Researcher: The target is a putative C-type lectin from Clostridium: MDEILRVAKKIKELEECGEIRLVYRDDIGANAFVMSNLDKYVIVVNSSLSYEQQIKEIWHEAKHICSHLNTDYSLKEAEDEANSFADKAINFVRSHNYEF

The starting binder is a nanobody, numbered sequentially along its chain: QVQLQESGGGLVQPGSSLRLSCAASGFTFSKSNMHWVRQAPGKGPEWVSIIIAEGNLTNYATSVKGRFSISRDNPSKTLYLQMNSLRPEDSAVYYCARERPGILSALLGYRFDYRGQGTQVTVSS

Backbone model:
């Protein structure tokens, strides 16, 4: 819970400053990835994934932005942590049943 | 003001087809990603499909992929859902919904800021 709130707060701050964007793209050869340029970020998500998988992948990339870029994490450690985090985050989102 | 109005629902037999329409007004339809969401009695809302503003990218829930087709006509500000091979489990109120822009809303599952009144689809023998 605390890490989910921390990541969400950081993403909110980046969005409010215009320093992060979300882009949906077809045929990107991956589930998602993040690009950075001059401390601005673009999360690119494969639009062919299911809606819930897209949300999960956004959390996965958000974790990288908040915890792994410019750090001593190995690629494996970073991916393992981001996968574990995204699994917890999507369960949190599911428990709120997408408000409508 | 923003308005979304669904139509085209009805009572049909399994295996039938229906085409739902959603008339939009009060916003720049051509710049909005649009969705179909359905809700059966006693259940939470279930996402069905998305079409992006440009109209060239679509996606579907696994439960409807291959049977349903979303489309849009930006000049007439109309969203469509073609539903083929209908099954009893497709019975629900179907809503068109406008996507709320932004990463935070997407992360939290509050992706929709407006919806219509819904149109009832009932599939029974």
């Amino acid at each position: 819970m605390d890490e989910i709130l921390r990541v969400a707060k950081k993403i909110k701050e980046l969005e409010e400053c215009g320093e992060i964007r979300l882009v949906y793209r077809d045929d990107i050869g991956a589930n998602a990835f993040v690009m950075s340029n001059l401390d601005k970020y673009v999360i690119v998500v494969n639009s062919s994934l299911s809606y819930e998988q897209q949300i999960k992948e956004i959390w996965h990339e958000a974790k990288h932005i908040c915890s792994h870029l410019n750090t001593d994490y190995s690629l494996k450690e970073a991916e393992d942590e981001a996968n574990s985090f995204a699994d917890k985050a999507i369960n949190f989102v599911r428990s709120h049943n997408y408000e409508f | 003001q923003v308005q979304l109005q669904e139509s085209g629902g009805g009572l049909v037999q399994p295996g039938s087809s229906l085409r739902l329409s959603c008339a939009a007004s009060g916003f720049t339809f051509s710049k909005s990603n649009m969705h179909w969401v359905r809700q059966a009695p006693g259940k939470g809302p279930e996402w069905v499909s998305i079409i992006i503003a440009e109209g060239n990218l679509t996606n579907y829930a696994t439960s409807v992929k291959g049977r349903f087709s979303i489309s849009r006509d930006n000049p007439s500000k109309t969203l469509y859902l073609q539903m083929n091979s209908l099954r009893p489990e497709d019975s629900a109120v179907y809503y068109c919904a406008r996507e709320r822009p932004g990463i935070l809303s997407a992360l939290l599952g509050y992706r929709f800021d407006y919806r219509g009144q819904g149109t009832q689809v009932t599939v029974s023998s």

Modeller: Every structure, and every gain, loss or tie in binding, is a computational estimate rather than a measurement.

Researcher: In the binder's CDR3, I103 sits against target I11, I20, R21 and L22, its backbone hydrogen-bonded to E15, while Y110 grazes target H96. Does I103Y with Y110I hurt binding?

Modeller: Yes, it hurts predicted binding. No reliable pose emerges. Tyrosine may be too bulky for that largely hydrophobic patch, but either swap could be responsible.

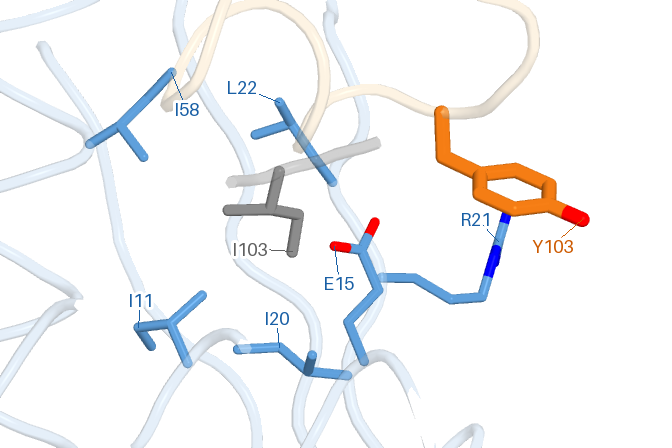
I103Y is overlaid on the earlier pose near target I11, I20 and L22, with the old side chain gray, the new orange and target residues blue. These views use one predicted model apiece and draw its polar contacts as dashes; only those that persist from model to model count as bonds in the text.

Researcher: Binder L108 brushes target W59 and V93, and R111 rests on target Y24 and Y51. Is L108S with R111N an improvement?

Modeller: No, a predicted regression. The binder's placement is uncertain, so contacts cannot explain it.

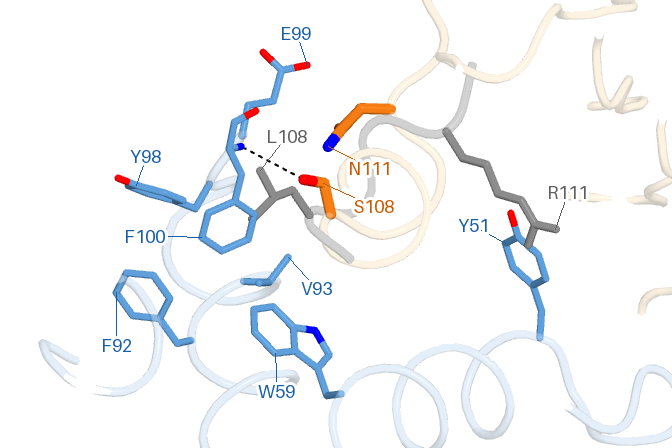
L108S and R111N are shown with target Y51, W59 and V93.

Researcher: A97M changes a binder residue touching target F100, and I103D replaces the isoleucine against target I11, I20 and L22. Is this design stronger or weaker than the start?

Modeller: Weaker, by prediction, with no dependable pose. A charge probably suits that hydrophobic patch poorly, though methionine may contribute.

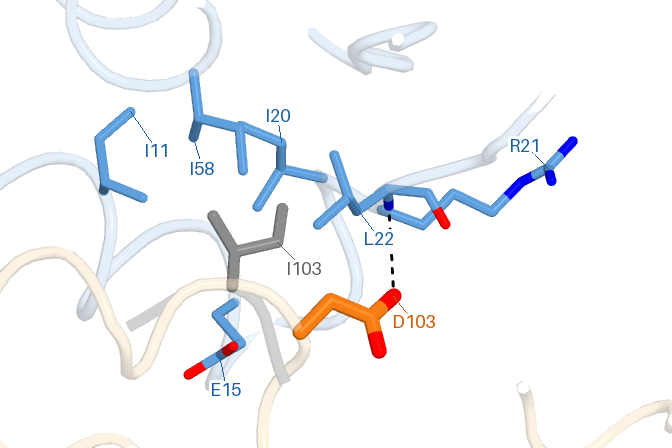
I103D is shown with target I11, I20 and L22.

Researcher: L57, in CDR2, skims target D26 and S47, as Y110 does target H96. Tell me whether L57I with Y110L leaves binding better or worse.

Modeller: Better in the prediction, so both carry forward. I57 has no lasting contact and L110 only grazes target Y51 and N97, leaving the gain unexplained.

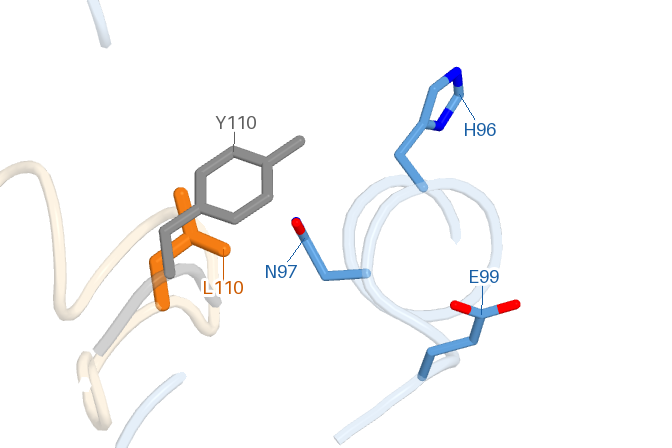
Y110L is shown with target H96, N97 and E99.

Researcher: Binder G109's backbone hydrogen-bonds to target Y51, while R111 lies against target Y24 and Y51 and bonds to Q54. Explain whether G109N with R111Y gains or loses affinity against the best design so far.

Modeller: It loses much predicted affinity and has no trustworthy pose. The loop may need glycine's flexibility, but the swaps cannot be separated.

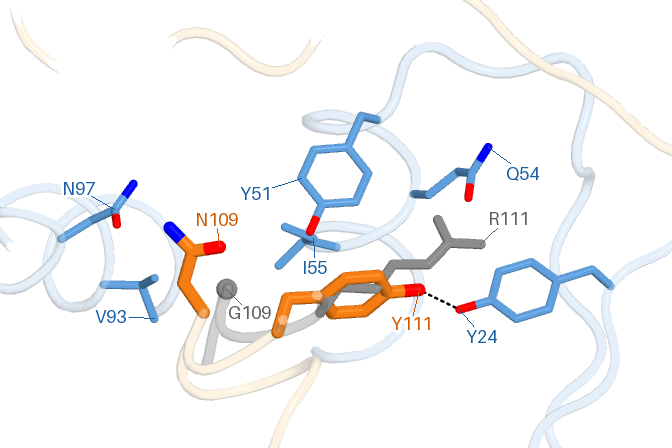
G109N and R111Y are shown with target Y24, Y51 and Q54.

Researcher: CDR2's I52 has no consistent partner, and binder A97 touches target F100. Does I52R with A97L hurt binding?

Modeller: No, it is predicted to help, and both are kept. The pose shifts: R52 lies against target Y24 and hydrogen-bonds to it and Q54, while binder H35 and I50 reach target Y51. L97 makes no stable contact. Arginine's long reach and polar tip plausibly help, though neither swap is tested alone.

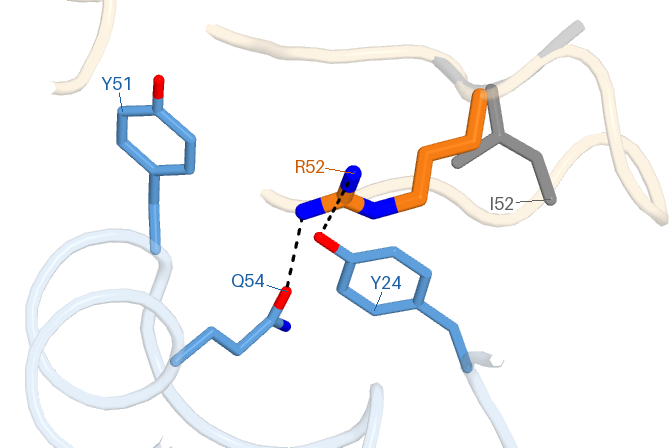
I52R is shown with target Y24, Y51 and Q54, the old binder overlaid on the new pose.

Researcher: Binder I57 now touches target S47. L107 nestles against target I11, I58 and W59, its backbone bonded to W59. Does I57H with L107V improve binding?

Modeller: No, it is a large predicted regression. H57 touches target Y24 and S47. V107 meets target A8 and W59 but loses I11, I58 and the hydrogen bond. Valine may be too short to fill this hydrophobic site between helices, although histidine could also matter.

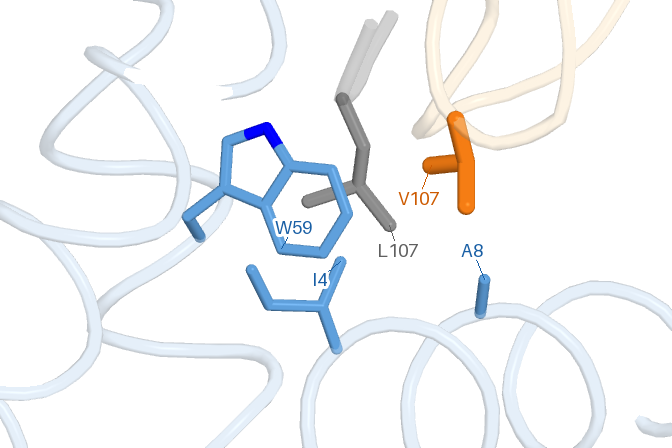
L107V is shown with target I4, A8 and W59, the old binder overlaid on the new pose.

Researcher: Binder L104 lightly contacts target A8, K12 and E15, and L110 brushes target Y51 and Y98. Does L104K with L110G make a stronger binder or a weaker one?

Modeller: A much weaker one, as modelled. K104 only grazes target E15, G110 keeps the faint contacts, and binder R52 loses its bond to target Q54. Repulsion between the new lysine and target K12 is one possible cause.

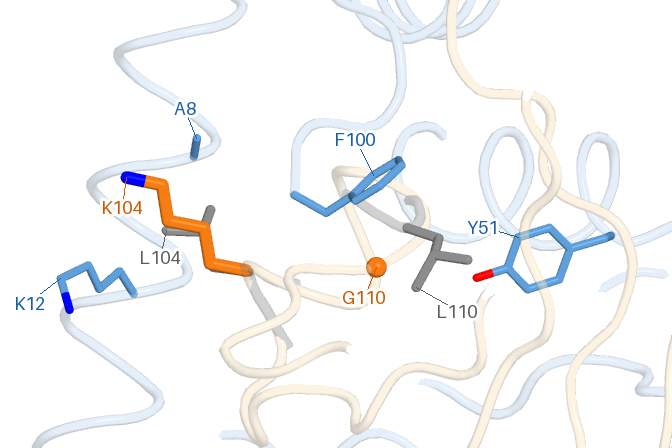
L104K and L110G are shown with target A8, K12 and Y51.

Researcher: Binder R100 has no regular partner, while I103 contacts target I11, E15, I20, R21 and L22. Tell me whether R100N with I103E binds better or worse.

Modeller: Far worse in the prediction, and in a different pose. N100 touches and hydrogen-bonds to target K12, but E103 retains only the backbone bond to target E15. A carboxylate is probably unwelcome among hydrophobic residues and beside another glutamate, though this pair does not isolate it.

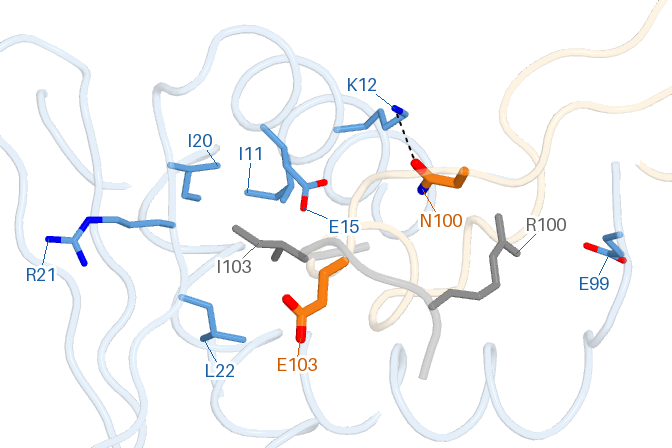
R100N and I103E are shown with target I11, K12, E15 and L22.

Researcher: Binder L110 still just skims target Y51 and Y98. Explain whether L110Y, restoring the original residue, gains or loses affinity.

Modeller: It gains predicted affinity and is kept. Y110 lies against target Y51, E52 and Y98, hydrogen-bonding to E52 and, through its backbone, to Y51 and E99. Framework V37 and W47 also engage target Y98. The pose now seems to offer the ring and hydroxyl partners they lacked at the start.

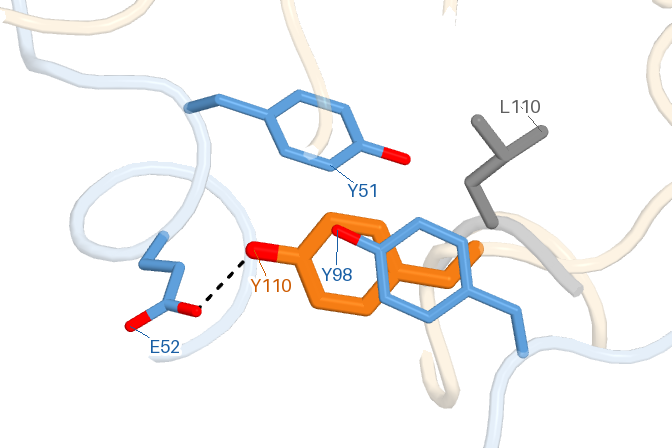
L110Y is shown with target Y51, E52 and Y98.

Researcher: Binder I103 now sits against target I11, E15, I20 and L22. Does I103H alone hurt binding?

Modeller: Yes, predicted binding falls sharply. H103 keeps target L22 and the backbone bond to E15 but loses I11 and I20. A flat, polar ring probably fits this patch less well than a branched hydrocarbon.

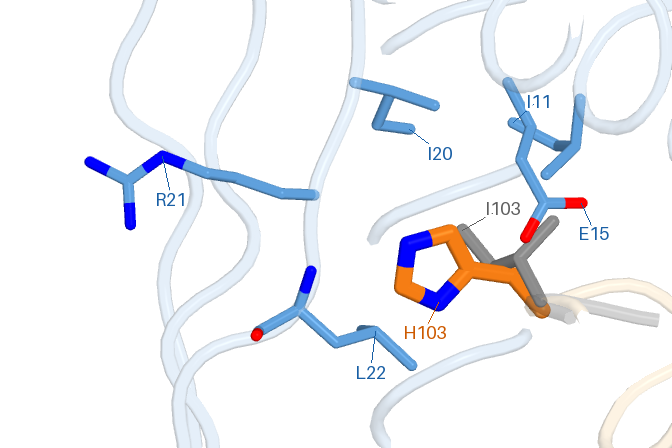
I103H is shown with target I11, E15, I20 and L22.

Researcher: Y110G removes the binder's ring from target Y51, E52 and Y98. Is that an improvement?

Modeller: No, predicted binding is neither better nor worse, so tyrosine stays. G110 merely brushes target Y51, while binder G109 regains a backbone bond to it. Such adjustments may compensate, suggesting the ring is dispensable despite its contacts.

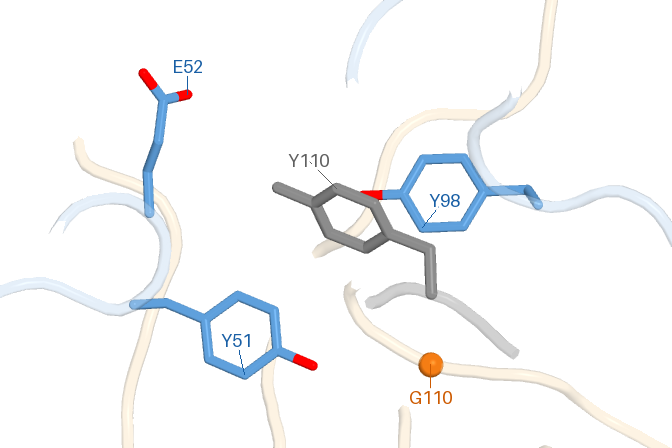
Y110G is shown with target Y51, E52 and Y98.

Researcher: I103T replaces the binder's isoleucine against target I11, E15, I20 and L22. Which describes it better, stronger or weaker than the best design so far?

Modeller: Much weaker, by prediction. T103 holds target I11 and the backbone bond to E15 but loses I20 and L22. Threonine is branched like isoleucine, so size and hydrophobicity appear to be what is missing.

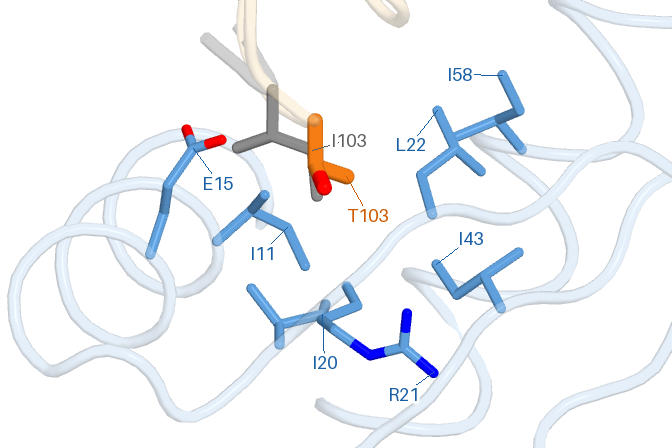
I103T is shown with target I11, E15, I20 and L22.

Researcher: Binder R111 now forms a salt bridge with target E99 and hydrogen-bonds to target N97's backbone. Tell me whether R111N leaves binding better or worse.

Modeller: Better, as computed, and it carries forward. N111 has no persistent contact, so its own interactions do not explain this. The binder may settle differently, since its N59 and G109 gain contacts with target Y51. That casts suspicion on L108S in the earlier pairing, although the surrounding sequence differs.

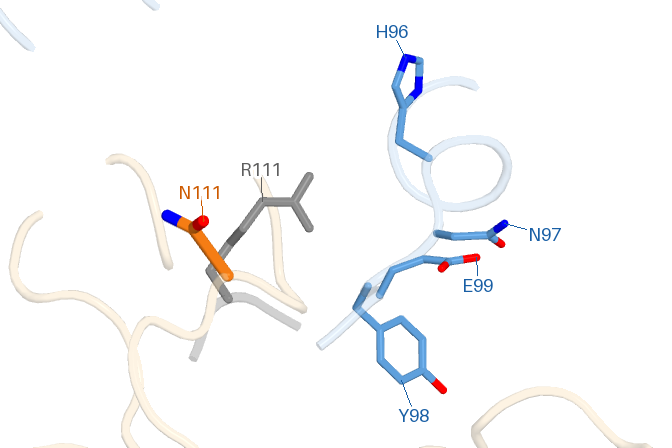
R111N is shown with target N97, Y98 and E99.

Researcher: Binder L97 now touches target F100. Y110 contacts target Y51, E52, V93 and Y98, hydrogen-bonding to E52. Explain whether L97A with Y110F gains or loses affinity.

Modeller: It loses predicted affinity. A97 still touches target F100, while F110 trades tyrosine's partners for target N97. Since glycine is tolerated at 110, the missing hydroxyl alone is an unlikely explanation; a displaced ring or the smaller residue at 97 may matter.

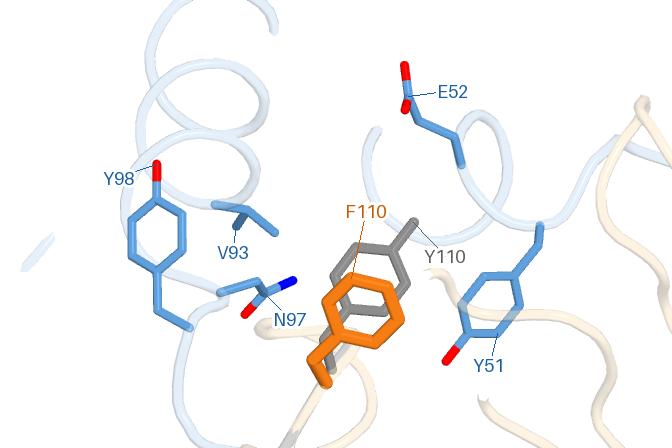
Y110F is shown with target Y51, E52, N97 and Y98.

Researcher: Binder R52 rests on and hydrogen-bonds to target Y24, and L104 lies against target A8 and K12. Does R52Y with L104W hurt binding?

Modeller: Yes, severely, in the prediction. Y52 touches target Y24 and S47 and bonds to Q54, and W104 keeps leucine's partners. However, binder I57 loses target Y24, and binder N59 and G109 lose contacts with target Y51. Either bulky ring might unsettle the fit.

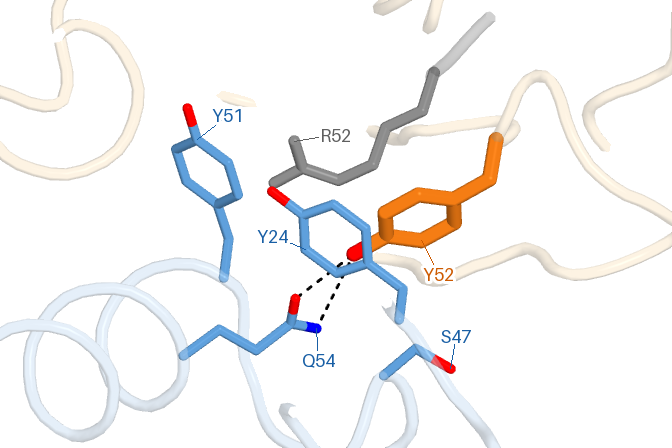
R52Y is shown with target Y24, S47 and Q54.

Researcher: Binder I50 leans on target Y51, and G102 grazes target E15. Does I50L with G102A represent an improvement?

Modeller: No, a large predicted regression. Both keep their partners, so their own contacts do not explain it. Binder L104 loses target K12 and contacts around target Y51 rearrange, perhaps because of altered branching or a stiffer loop.

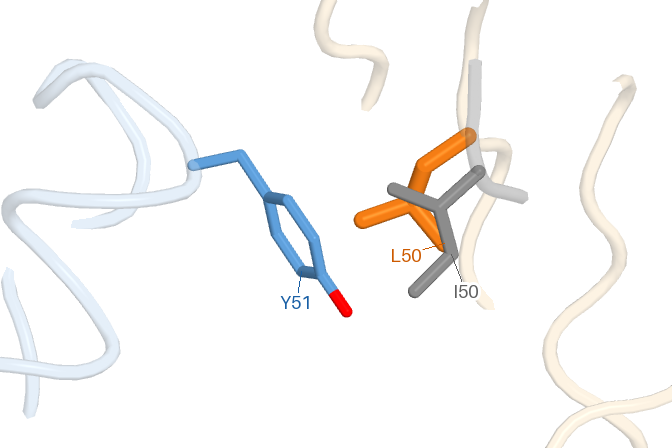
I50L is shown with target Y51.

Researcher: Binder G109 bonds to target Y51 through its backbone. Is the G109I design stronger or weaker than the best design so far?

Modeller: Far weaker, as modelled. I109 keeps that bond and adds contacts with target E52, I55, V93 and R94. But binder L107 loses target I11, and Y110 loses its packing against target Y51 and its bond to E52. The added side chain probably distorts the loop, consistent with the design containing G109N.

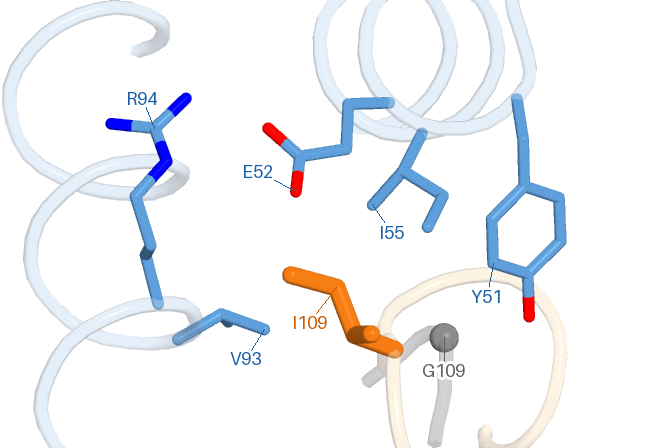
G109I is shown with target Y51, E52, I55, V93 and R94.

Researcher: Which design is best overall?

Modeller: The one carrying I52R, L57I, A97L and R111N, which has a confidently modelled interface and is predicted to bind far better than the start: QVQLQESGGGLVQPGSSLRLSCAASGFTFSKSNMHWVRQAPGKGPEWVSIIRAEGNITNYATSVKGRFSISRDNPSKTLYLQMNSLRPEDSAVYYCLRERPGILSALLGYNFDYRGQGTQVTVSS

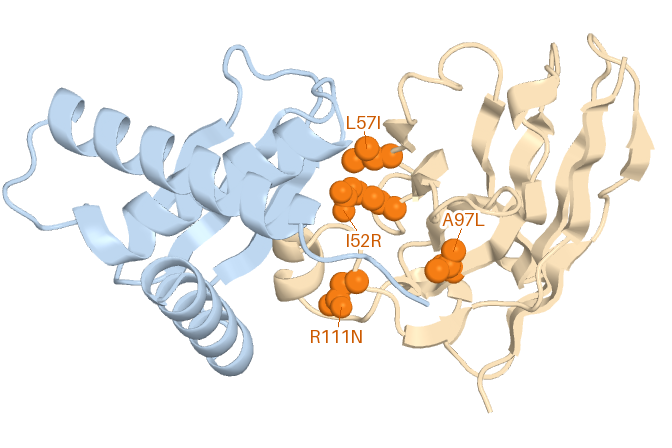
The final complex shows the target pale blue, the binder pale orange and side chains differing from the start as orange spheres.

Researcher: What does this target want from a binder?

Modeller: The predictions favor aliphatic side chains in CDR3, most clearly I103 against target I11, I20 and L22. Paired swaps also suggest keeping L107 against target I11, I58 and W59, and L104 against target A8 and K12. Backbone hydrogen bonds tie this loop to target E15, W59 and Y51.

The target's aromatic residues carry much of the rest. Its Y24 meets binder R52 and I57, its Y51 meets binder W47, I50 and N59, and its Y98 and F100 lie against a largely hydrophobic binder surface including V37, P45, Y95, L97 and F112.

In the binder, the predictions also favor glycine at 109, asparagine over arginine at 111 and, in the later pose, tyrosine over leucine at 110, where glycine does about as well as tyrosine. They disfavor polar, charged or aromatic replacements at 103 and bulk at 109. Less certainly, they argue against shortening 107, putting lysine or tryptophan at 104, or changing I50 and G102.